# Designing a nanobody against [ribosomal protein bS18]-alanine N-acetyltransferase

The target is [ribosomal protein bS18]-alanine N-acetyltransferase from the Terrabacteria group: MSDDVKVVKVEDVRDFNEIMEIEEKAFAYPYPIDLFIFDFEHHPYSEYYKLMLDDQIIGYCGLWIIFEDVQITTIAVHPDYQGKGYGDKMMEFIINYVKELGCRNITLEVRVSNNKAINFYKKHQFEIVGLRKQYYENGEDAYLMKRDL

The starting nanobody, numbered sequentially rather than by an antibody scheme: QVQLVESGGSLVQPGGSLRLSCAASGRTLILYNIGWFRQAPGKEREFVAAINWARGGRNYADSAKGRFTLSRDNTKNTVYLQMNSLKPDDTAVYYCAAEHPPLFTEDEEDYEYWGQGTQVTVSS

Modelled complex:
């Protein structure tokens, strides 16, 4: 039984029960489970991936892949597994996967106060290209970040 | 294939509040960003605010920041624009419009579908 991690596409809505446990621990303002499920079941361009350590979900991401444009809608690693390179593994998967699909860029929004995430995205060649004013429910602005492929 | 109908425009006093509604119908509404634009007499139409239907992210013009609030009700397929502290300069026809992500833009030329507009008049 190795400690190998695998990135697996989410096919079962019940995975969101474990995903929600991570979301609630990882974010001060977690998305409610009904918004995750609504996006998963009804958004035709939405894909979710889970990072598996054995049978445990330890991370996840959500993507909108719309022709040549990709948006990362969410990405997180369980707090107990952070600082071990698992976020990098998920981002490398996303980049390689959407490159193989022929996409041209990846975008995301991030809270302007989230310096850790901003530095993580910059490490992966994302650049700040815009500002969304009062983007979040608490009124915080978001940076729009973009990486060319 | 998206239809948008605005409502709630009326005459209000300066400092007053008003809630506009944008009822949407059509295929796969979750795909769209819904924006509000306004056009005062003799002026070009200008961006007011937008909301991403699926995840609720918002963007506000400087003129709206702090005074206007967007929300959505997925069960009624409706976006609301709550306008507070209204000023005479807010007098305009207000339009809702839809654009397809991932743009999330302030540029009206990127919005594919438009409502017919609702009049807001702020006067003493």
């Amino acid at each position: 039984m190795s400690d190998d991690v695998k990135v697996v596409k989410v096919e079962d809505v019940r995975d969101f029960n474990e995903i929600m446990e991570i979301e609630e621990k990882a974010f001060a303002y977690p998305y409610p489970i009904d918004l995750f499920i609504f996006d998963f079941e009804h958004h035709p361009y939405s894909e979710y991936y889970k990072l598996m350590l054995d049978d445990q979900i330890i991370g996840y991401c959500g993507l909108w892949i719309i022709f040549e444009d990709v948006q990362i809608t969410t990405i997180a690693v369980h707090p107990d597994y952070q600082g071990k390179g698992y976020g990098d593994k998920m981002m490398e998967f996303i980049i390689n996967y959407v490159k193989e699909l022929g996409c041209r860029n990846i975008t995301l929004e991030v809270r302007v106060s989230n310096n850790k995430a901003i530095n993580f995205y910059k490490k992966h060649q994302f650049e700040i290209v815009g500002l969304r004013k009062q983007y979040y429910e608490n009124g915080e602005d978001a940076y729009l970040m973009k990486r060319d492929l | 294939q998206v239809q948008l109908v605005e409502s709630g425009g009326s005459l209000v006093q300066p400092g007053g509040s008003l809630r506009l509604s944008c009822a949407a119908s059509g295929r796969t509404l979750i795909l769209y960003n819904i924006g509000w634009f306004r056009q005062a007499p003799g002026k070009e139409r200008e961006f007011v605010a937008a909301i991403n239907w699926a995840r609720g992210g918002r963007n506000y013009a400087d003129s709206a920041k702090g005074r206007f609030t967007l929300s959505r009700d997925n069960t009624k397929n409706t976006v609301y624009l709550q306008m507070n502290s209204l000023k005479p300069d807010d007098t305009a026809v207000y339009y809702c419009a839809a654009e397809h992500p991932p743009l999330f833009t302030e540029d009206e030329e990127d919005y594919e579908y438009w409502g017919q507009g609702t009049q807001v008049t702020v006067s003493s």

All structures and binding outcomes here are computed predictions, and none comes from an experiment.

## 1. Positions 31 and 101

Problem: The binder's Leu31 rests against target His43, Pro44 and Tyr45, while its Pro101 grazes target Ile66. What follows from glutamate in place of Leu31 and leucine in place of Pro101?

Solution: Predicted affinity rises sharply, and this design becomes the current lead. Glu31 loses target His43 but keeps Pro44 and Tyr45, hydrogen-bonding to the latter. Leu101 packs against target Trp64 and Ile66, and neighbouring contacts shift. Both the polar bond and the hydrophobic packing may help.

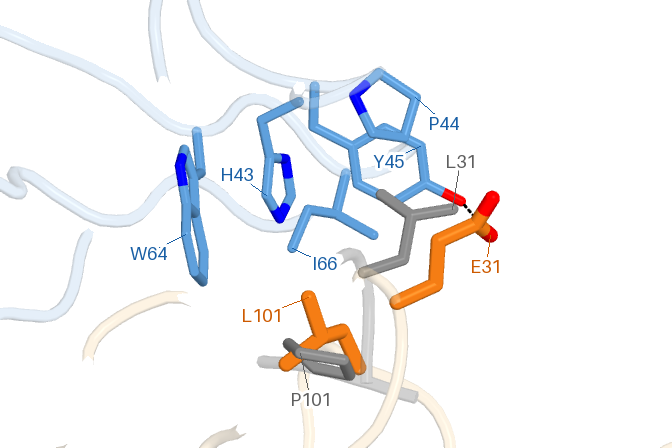
Glu31 and Leu101 (orange) replace the old side chains (gray) near target Tyr45, Trp64 and Ile66 (blue). These views use one predicted model apiece and draw its polar contacts as dashes; the text goes by what most predictions agree on, which may be fewer bonds.

## 2. Positions 57, 59 and 102

Problem: Binder Gly57 brushes target Tyr135, and Asn59 hydrogen-bonds to the target's Lys133 backbone. Binder Pro102 touches target Ile66 and Asp69, its backbone bonding to Gln71. What about glutamine in place of Gly57, threonine in place of Asn59 and tyrosine in place of Pro102?

Solution: This is a far poorer predicted binder, with no reliable placement on the target. Added bulk or loss of the Asn59 bond could be responsible.

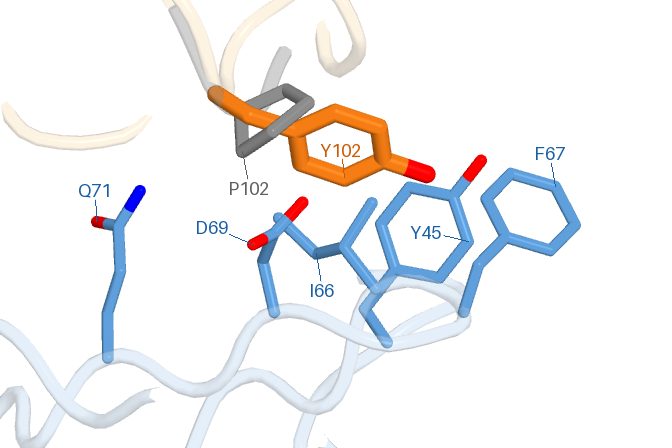
Tyrosine in place of Pro102, overlaid on the earlier pose near target Ile66, Asp69 and Gln71.

## 3. Positions 30 and 101

Problem: Binder Ile30 contacts target Phe38, His42 and His43, while Leu101 meets target Trp64 and Ile66. Does it matter if we put leucine in place of Ile30 and isoleucine in place of Leu101?

Solution: Predicted binding is essentially unchanged, so the current lead stays. Leu30 keeps the same partners, and Ile101 adds target Tyr45. Both sites seem to accept either isomer.

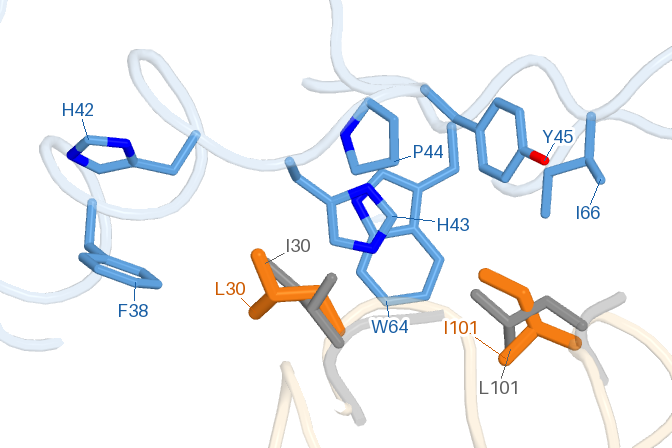
The substituted Leu30 and Ile101 beside target Phe38, His43, Tyr45 and Trp64.

## 4. Positions 59 and 101

Problem: Binder Asn59 bonds to target Lys133, and Leu101 covers target Trp64 and Ile66. How does a design fare with glycine in place of Asn59 and arginine in place of Leu101?

Solution: Predicted affinity falls steeply, and no dependable complex emerges. Glycine removes a hydrogen-bonding side chain, and arginine brings charge to a hydrophobic patch; either may be costly.

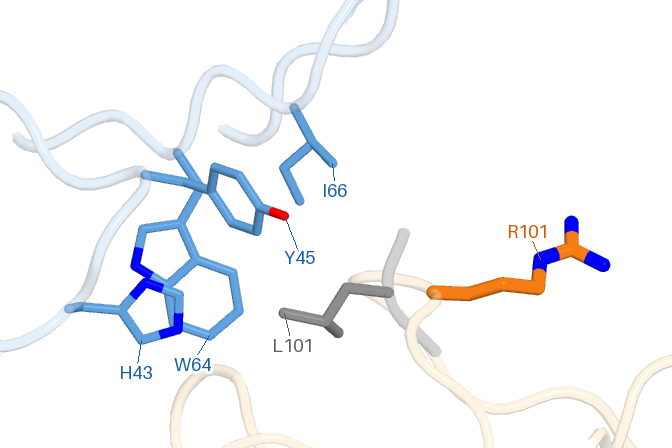
Arginine in place of Leu101, overlaid on the earlier pose near target Trp64 and Ile66.

## 5. Positions 102 and 104

Problem: Binder Pro102 lies against target Ile66 and Asp69, and Phe104 against target Arg132 and Tyr135. What do you expect from glutamate in place of Pro102 and tryptophan in place of Phe104?

Solution: The pair is predicted to impair binding severely, leaving the contacts uncertain. Glutamate might repel target Asp69, or the larger ring might not fit.

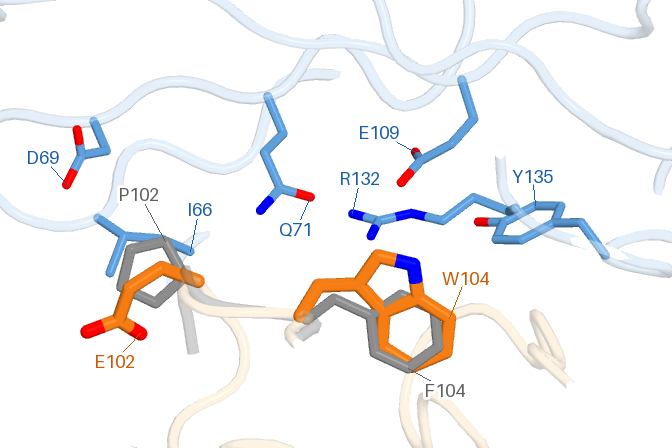
The substituted Glu102 and Trp104, overlaid on the earlier pose near target Asp69, Arg132 and Tyr135.

## 6. Positions 56 and 57

Problem: Binder Gly56 and Gly57 only skim target Tyr135. What happens with glutamine in place of Gly56 and threonine in place of Gly57?

Solution: The result is a much poorer predicted binder that cannot be placed with confidence. This stretch of CDR2 may need glycine's small size or unusual backbone angles.

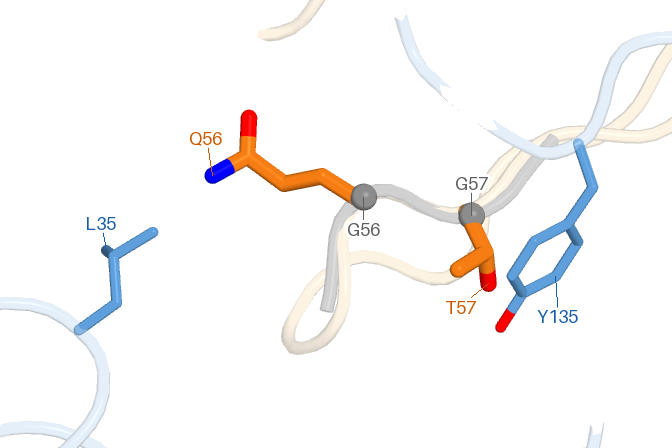
The substituted Gln56 and Thr57, overlaid on the earlier pose near target Leu35 and Tyr135.

## 7. Positions 30 and 103

Problem: Binder Ile30 touches target Phe38, His42 and His43, whereas binder Leu103 has no consistent partner. What comes of leucine in place of Ile30 and histidine in place of Leu103?

Solution: Predicted affinity rises, and both substitutions enter the current lead. Leu30 keeps the old contacts, including a backbone hydrogen bond to target His43, and His103 finds no stable partner either. The contacts do not explain the gain.

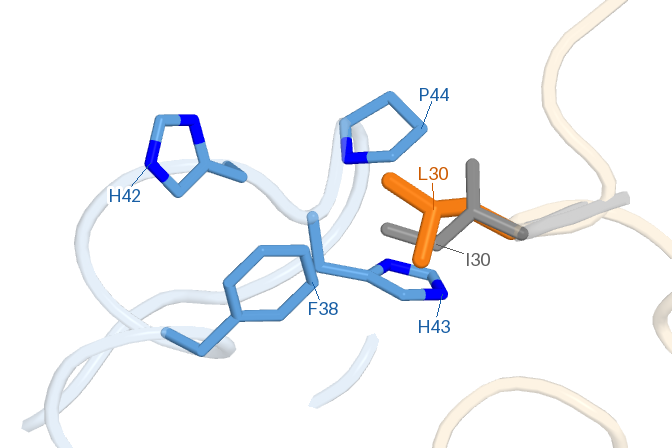
Leucine in place of Ile30 beside target Phe38, His42, His43 and Pro44.

## 8. Positions 54 and 104

Problem: Binder Ala54 sits on target Trp64, and Phe104 on target Arg132 and Tyr135. What changes with serine in place of Ala54 and leucine in place of Phe104?

Solution: Predicted affinity falls a long way. Both residues keep their partners, and the Ser54 backbone even bonds to target Tyr31. However, binder Leu30 and Glu31 lose their hydrogen bonds to target His43 and Tyr45, suggesting an unfavorable shift across the interface.

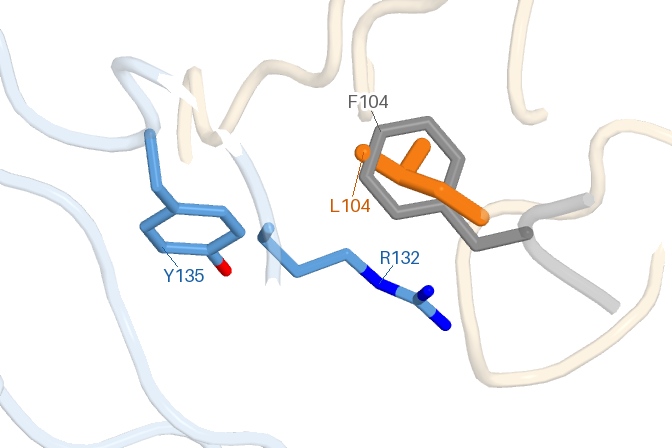
Leucine in place of Phe104 beside target Arg132 and Tyr135.

## 9. Positions 30, 52 and 103

Problem: In the binder, Leu30 bonds to target His43, Asn52 leans on target Trp64, and His103 has no regular contact. What about isoleucine in place of Leu30, arginine in place of Asn52 and serine in place of His103?

Solution: Together they are predicted to impair binding. Arg52 trades target Trp64 for a salt bridge with Glu109 and hydrogen bonds to Gln71 and Tyr135, but approaches the target's positive Arg132. That repulsion, or the backbone bond lost at binder position 30, may outweigh the gains.

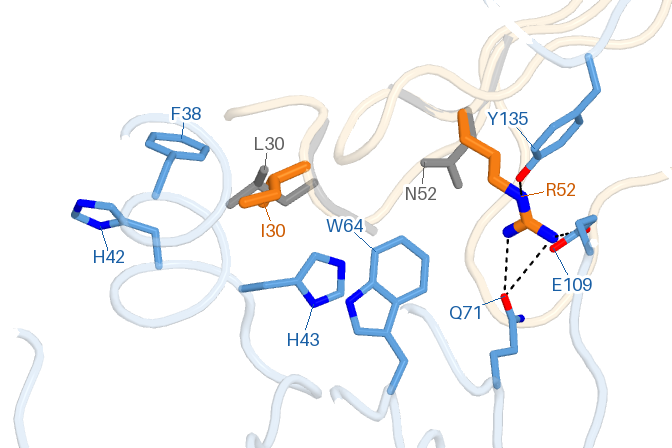
The substituted Ile30 and Arg52 with target His43, Trp64, Gln71, Glu109 and Tyr135.

## 10. Positions 52 and 54

Problem: Binder Asn52 and Ala54 both touch target Trp64. What follows from glycine in place of Asn52 and serine in place of Ala54?

Solution: This is a far poorer predicted binder, without a trustworthy bound structure. Removing one side chain and making the other polar probably weakens packing around the tryptophan.

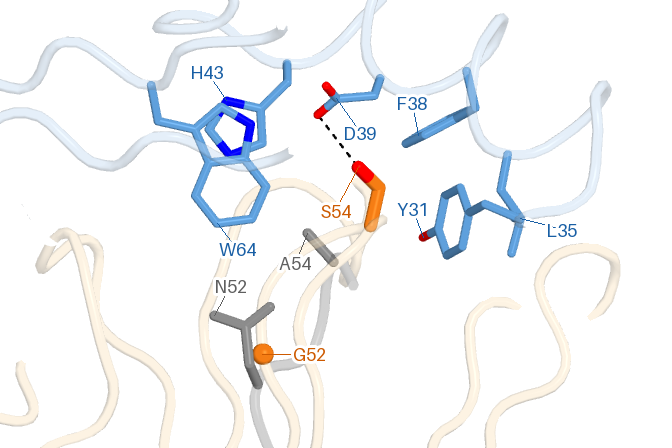
The substituted Gly52 and Ser54 near target Tyr31, Phe38 and Trp64.

## 11. Positions 58, 101 and 102

Problem: Binder Arg58 forms a salt bridge with target Glu137, while Leu101 and Pro102 cover target Trp64, Ile66 and Asp69. What if we put lysine in place of Arg58 and phenylalanine in place of both Leu101 and Pro102?

Solution: Predicted affinity drops sharply, and the binder's position is unresolved. Adjacent rings may crowd CDR3, though lysine's shorter reach could also matter.

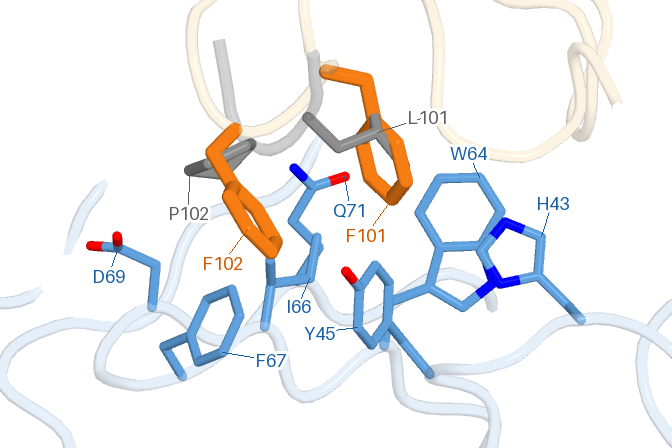
The substituted Phe101 and Phe102, overlaid on the earlier pose near target Trp64, Ile66 and Asp69.

## 12. Positions 30, 31 and 103

Problem: Binder Leu30 and Glu31 hydrogen-bond to target His43 and Tyr45, respectively; binder His103 lacks a steady partner. What results from isoleucine in place of Leu30, leucine in place of Glu31 and phenylalanine in place of His103?

Solution: The combination is predicted to impair binding greatly and yields no convincing complex. Leucine cannot make glutamate's side-chain hydrogen bond, which is one plausible cause.

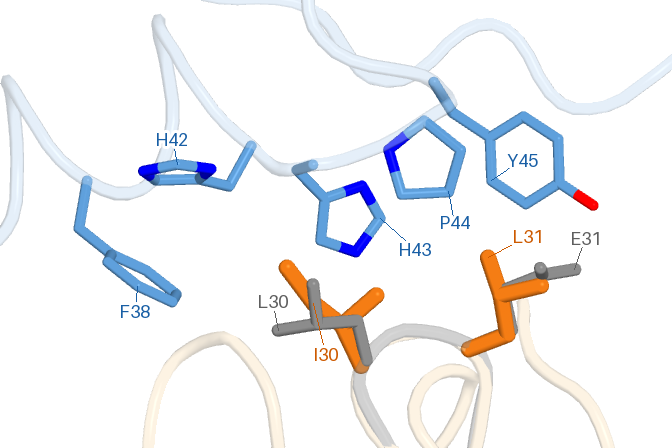
The substituted Ile30 and Leu31, overlaid on the earlier pose near target His43, Pro44 and Tyr45.

## 13. Positions 55, 102 and 104

Problem: Binder Arg55 contacts target Tyr31, Trp64 and Thr73. Pro102 meets target Ile66, Asp69 and Gln71, and Phe104 meets target Arg132 and Tyr135. What about methionine in place of Arg55, lysine in place of Pro102 and leucine in place of Phe104?

Solution: This is a better predicted binder and becomes the current lead. Met55 keeps target Trp64 and Thr73 while exchanging Tyr31 for Leu35 and Asp39. Lys102 merely grazes target Arg132, and Leu104 retains only target Tyr135, but binder His100 and Leu101 gain hydrogen bonds to target Tyr45 and Gln71, respectively. Methionine's nonpolar packing or a resettled CDR3 may account for the improvement.

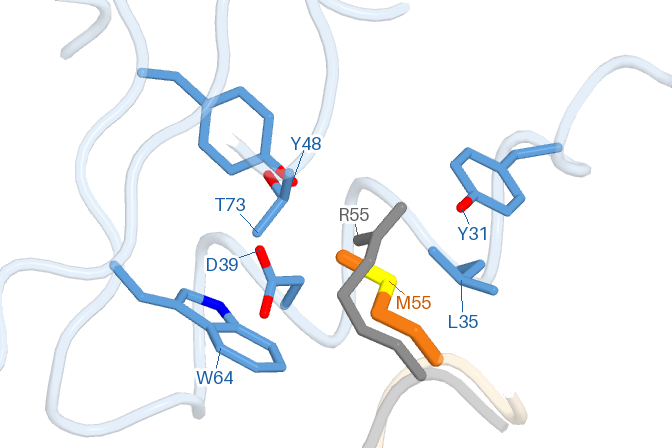
Methionine in place of Arg55 among target Tyr31, Leu35, Asp39, Trp64 and Thr73.

## 14. Positions 54 and 103

Problem: Binder Ala54 touches target Trp64. In the current lead, His103 now hydrogen-bonds to target Gln71, Thr107 and Glu109. What happens with valine in place of Ala54 and phenylalanine in place of His103?

Solution: Predicted affinity falls heavily. Phe103 preserves the packing but loses those side-chain bonds, probably leaving polar target groups unsatisfied. Val54 additionally reaches target Phe38, Asp39 and His43, while Met55 loses target Asp39, which may signal crowding.

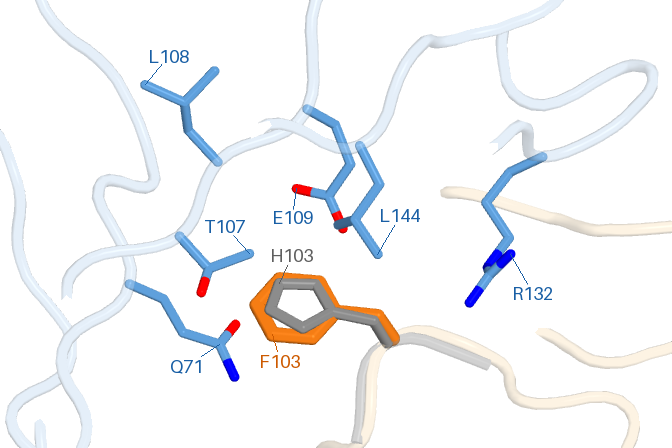
Phenylalanine in place of His103 beside target Gln71, Thr107, Glu109 and Leu144.

## 15. Positions 31, 58 and 104

Problem: In the binder, Glu31 bonds to target Tyr45, Arg58 pairs with target Glu137, and Leu104 rests on target Tyr135. What follows from arginine in place of both Glu31 and Leu104, with glutamate in place of Arg58?

Solution: The design is a much poorer predicted binder with no settled placement. Glu58 may repel target Glu137, and the arginines may disrupt the contacts with both tyrosines.

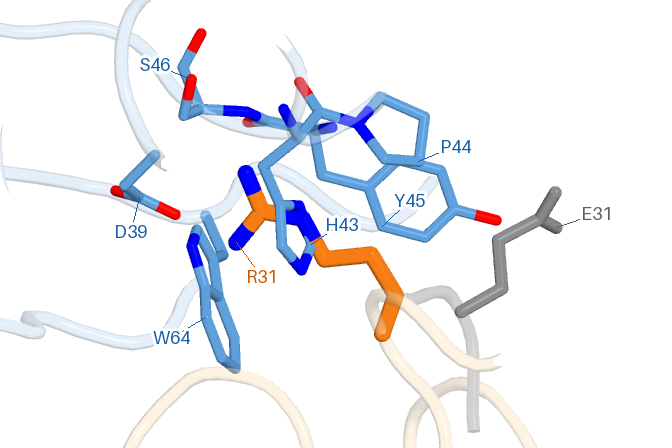
Arginine in place of Glu31, overlaid on the earlier pose near target His43, Pro44 and Tyr45.

## What the target wants

Design 13 is the best overall and a far better predicted binder than the start. It carries Leu30, Glu31, Met55, Leu101, Lys102, His103 and Leu104.

Its sequence: QVQLVESGGSLVQPGGSLRLSCAASGRTLLEYNIGWFRQAPGKEREFVAAINWAMGGRNYADSAKGRFTLSRDNTKNTVYLQMNSLKPDDTAVYYCAAEHLKHLTEDEEDYEYWGQGTQVTVSS

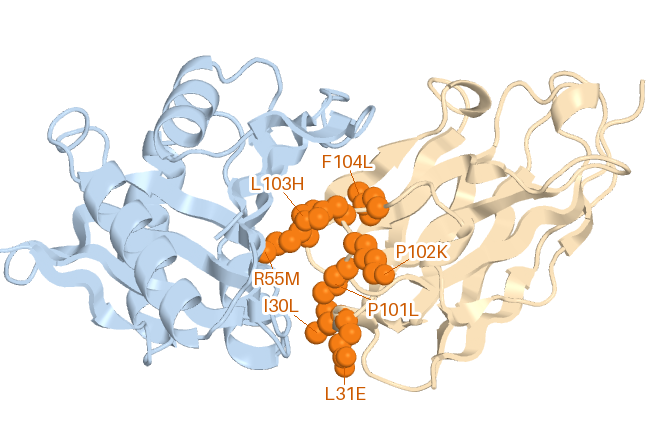
The final complex, with the target pale blue, the binder pale orange and the substituted side chains as orange spheres.

The predictions favor uncharged packing around target Trp64, supplied by the binder's compact Asn52 and Ala54 and its hydrophobic Met55 and Leu101. They also favor an aliphatic residue at binder position 30 against target Phe38 and His43, and a hydrophobic one at 104 against target Tyr135.

Polar sites appear to need matched partners: binder Glu31 for target Tyr45, His103 for target Gln71, Thr107 and Glu109, Arg58 for target Glu137, and Asp62 for target Lys133. Binder residues 58 to 60 also hydrogen-bond to the target backbone at Lys133 and Tyr135.

Because the substitutions come in groups, the warnings are inferences. The predictions disfavor enlarging binder Gly56 and Gly57, replacing Asn52 or Ala54, putting aromatic rings at 101 and 102, placing arginine at 101 or 104, and reversing the charges at 31 and 58.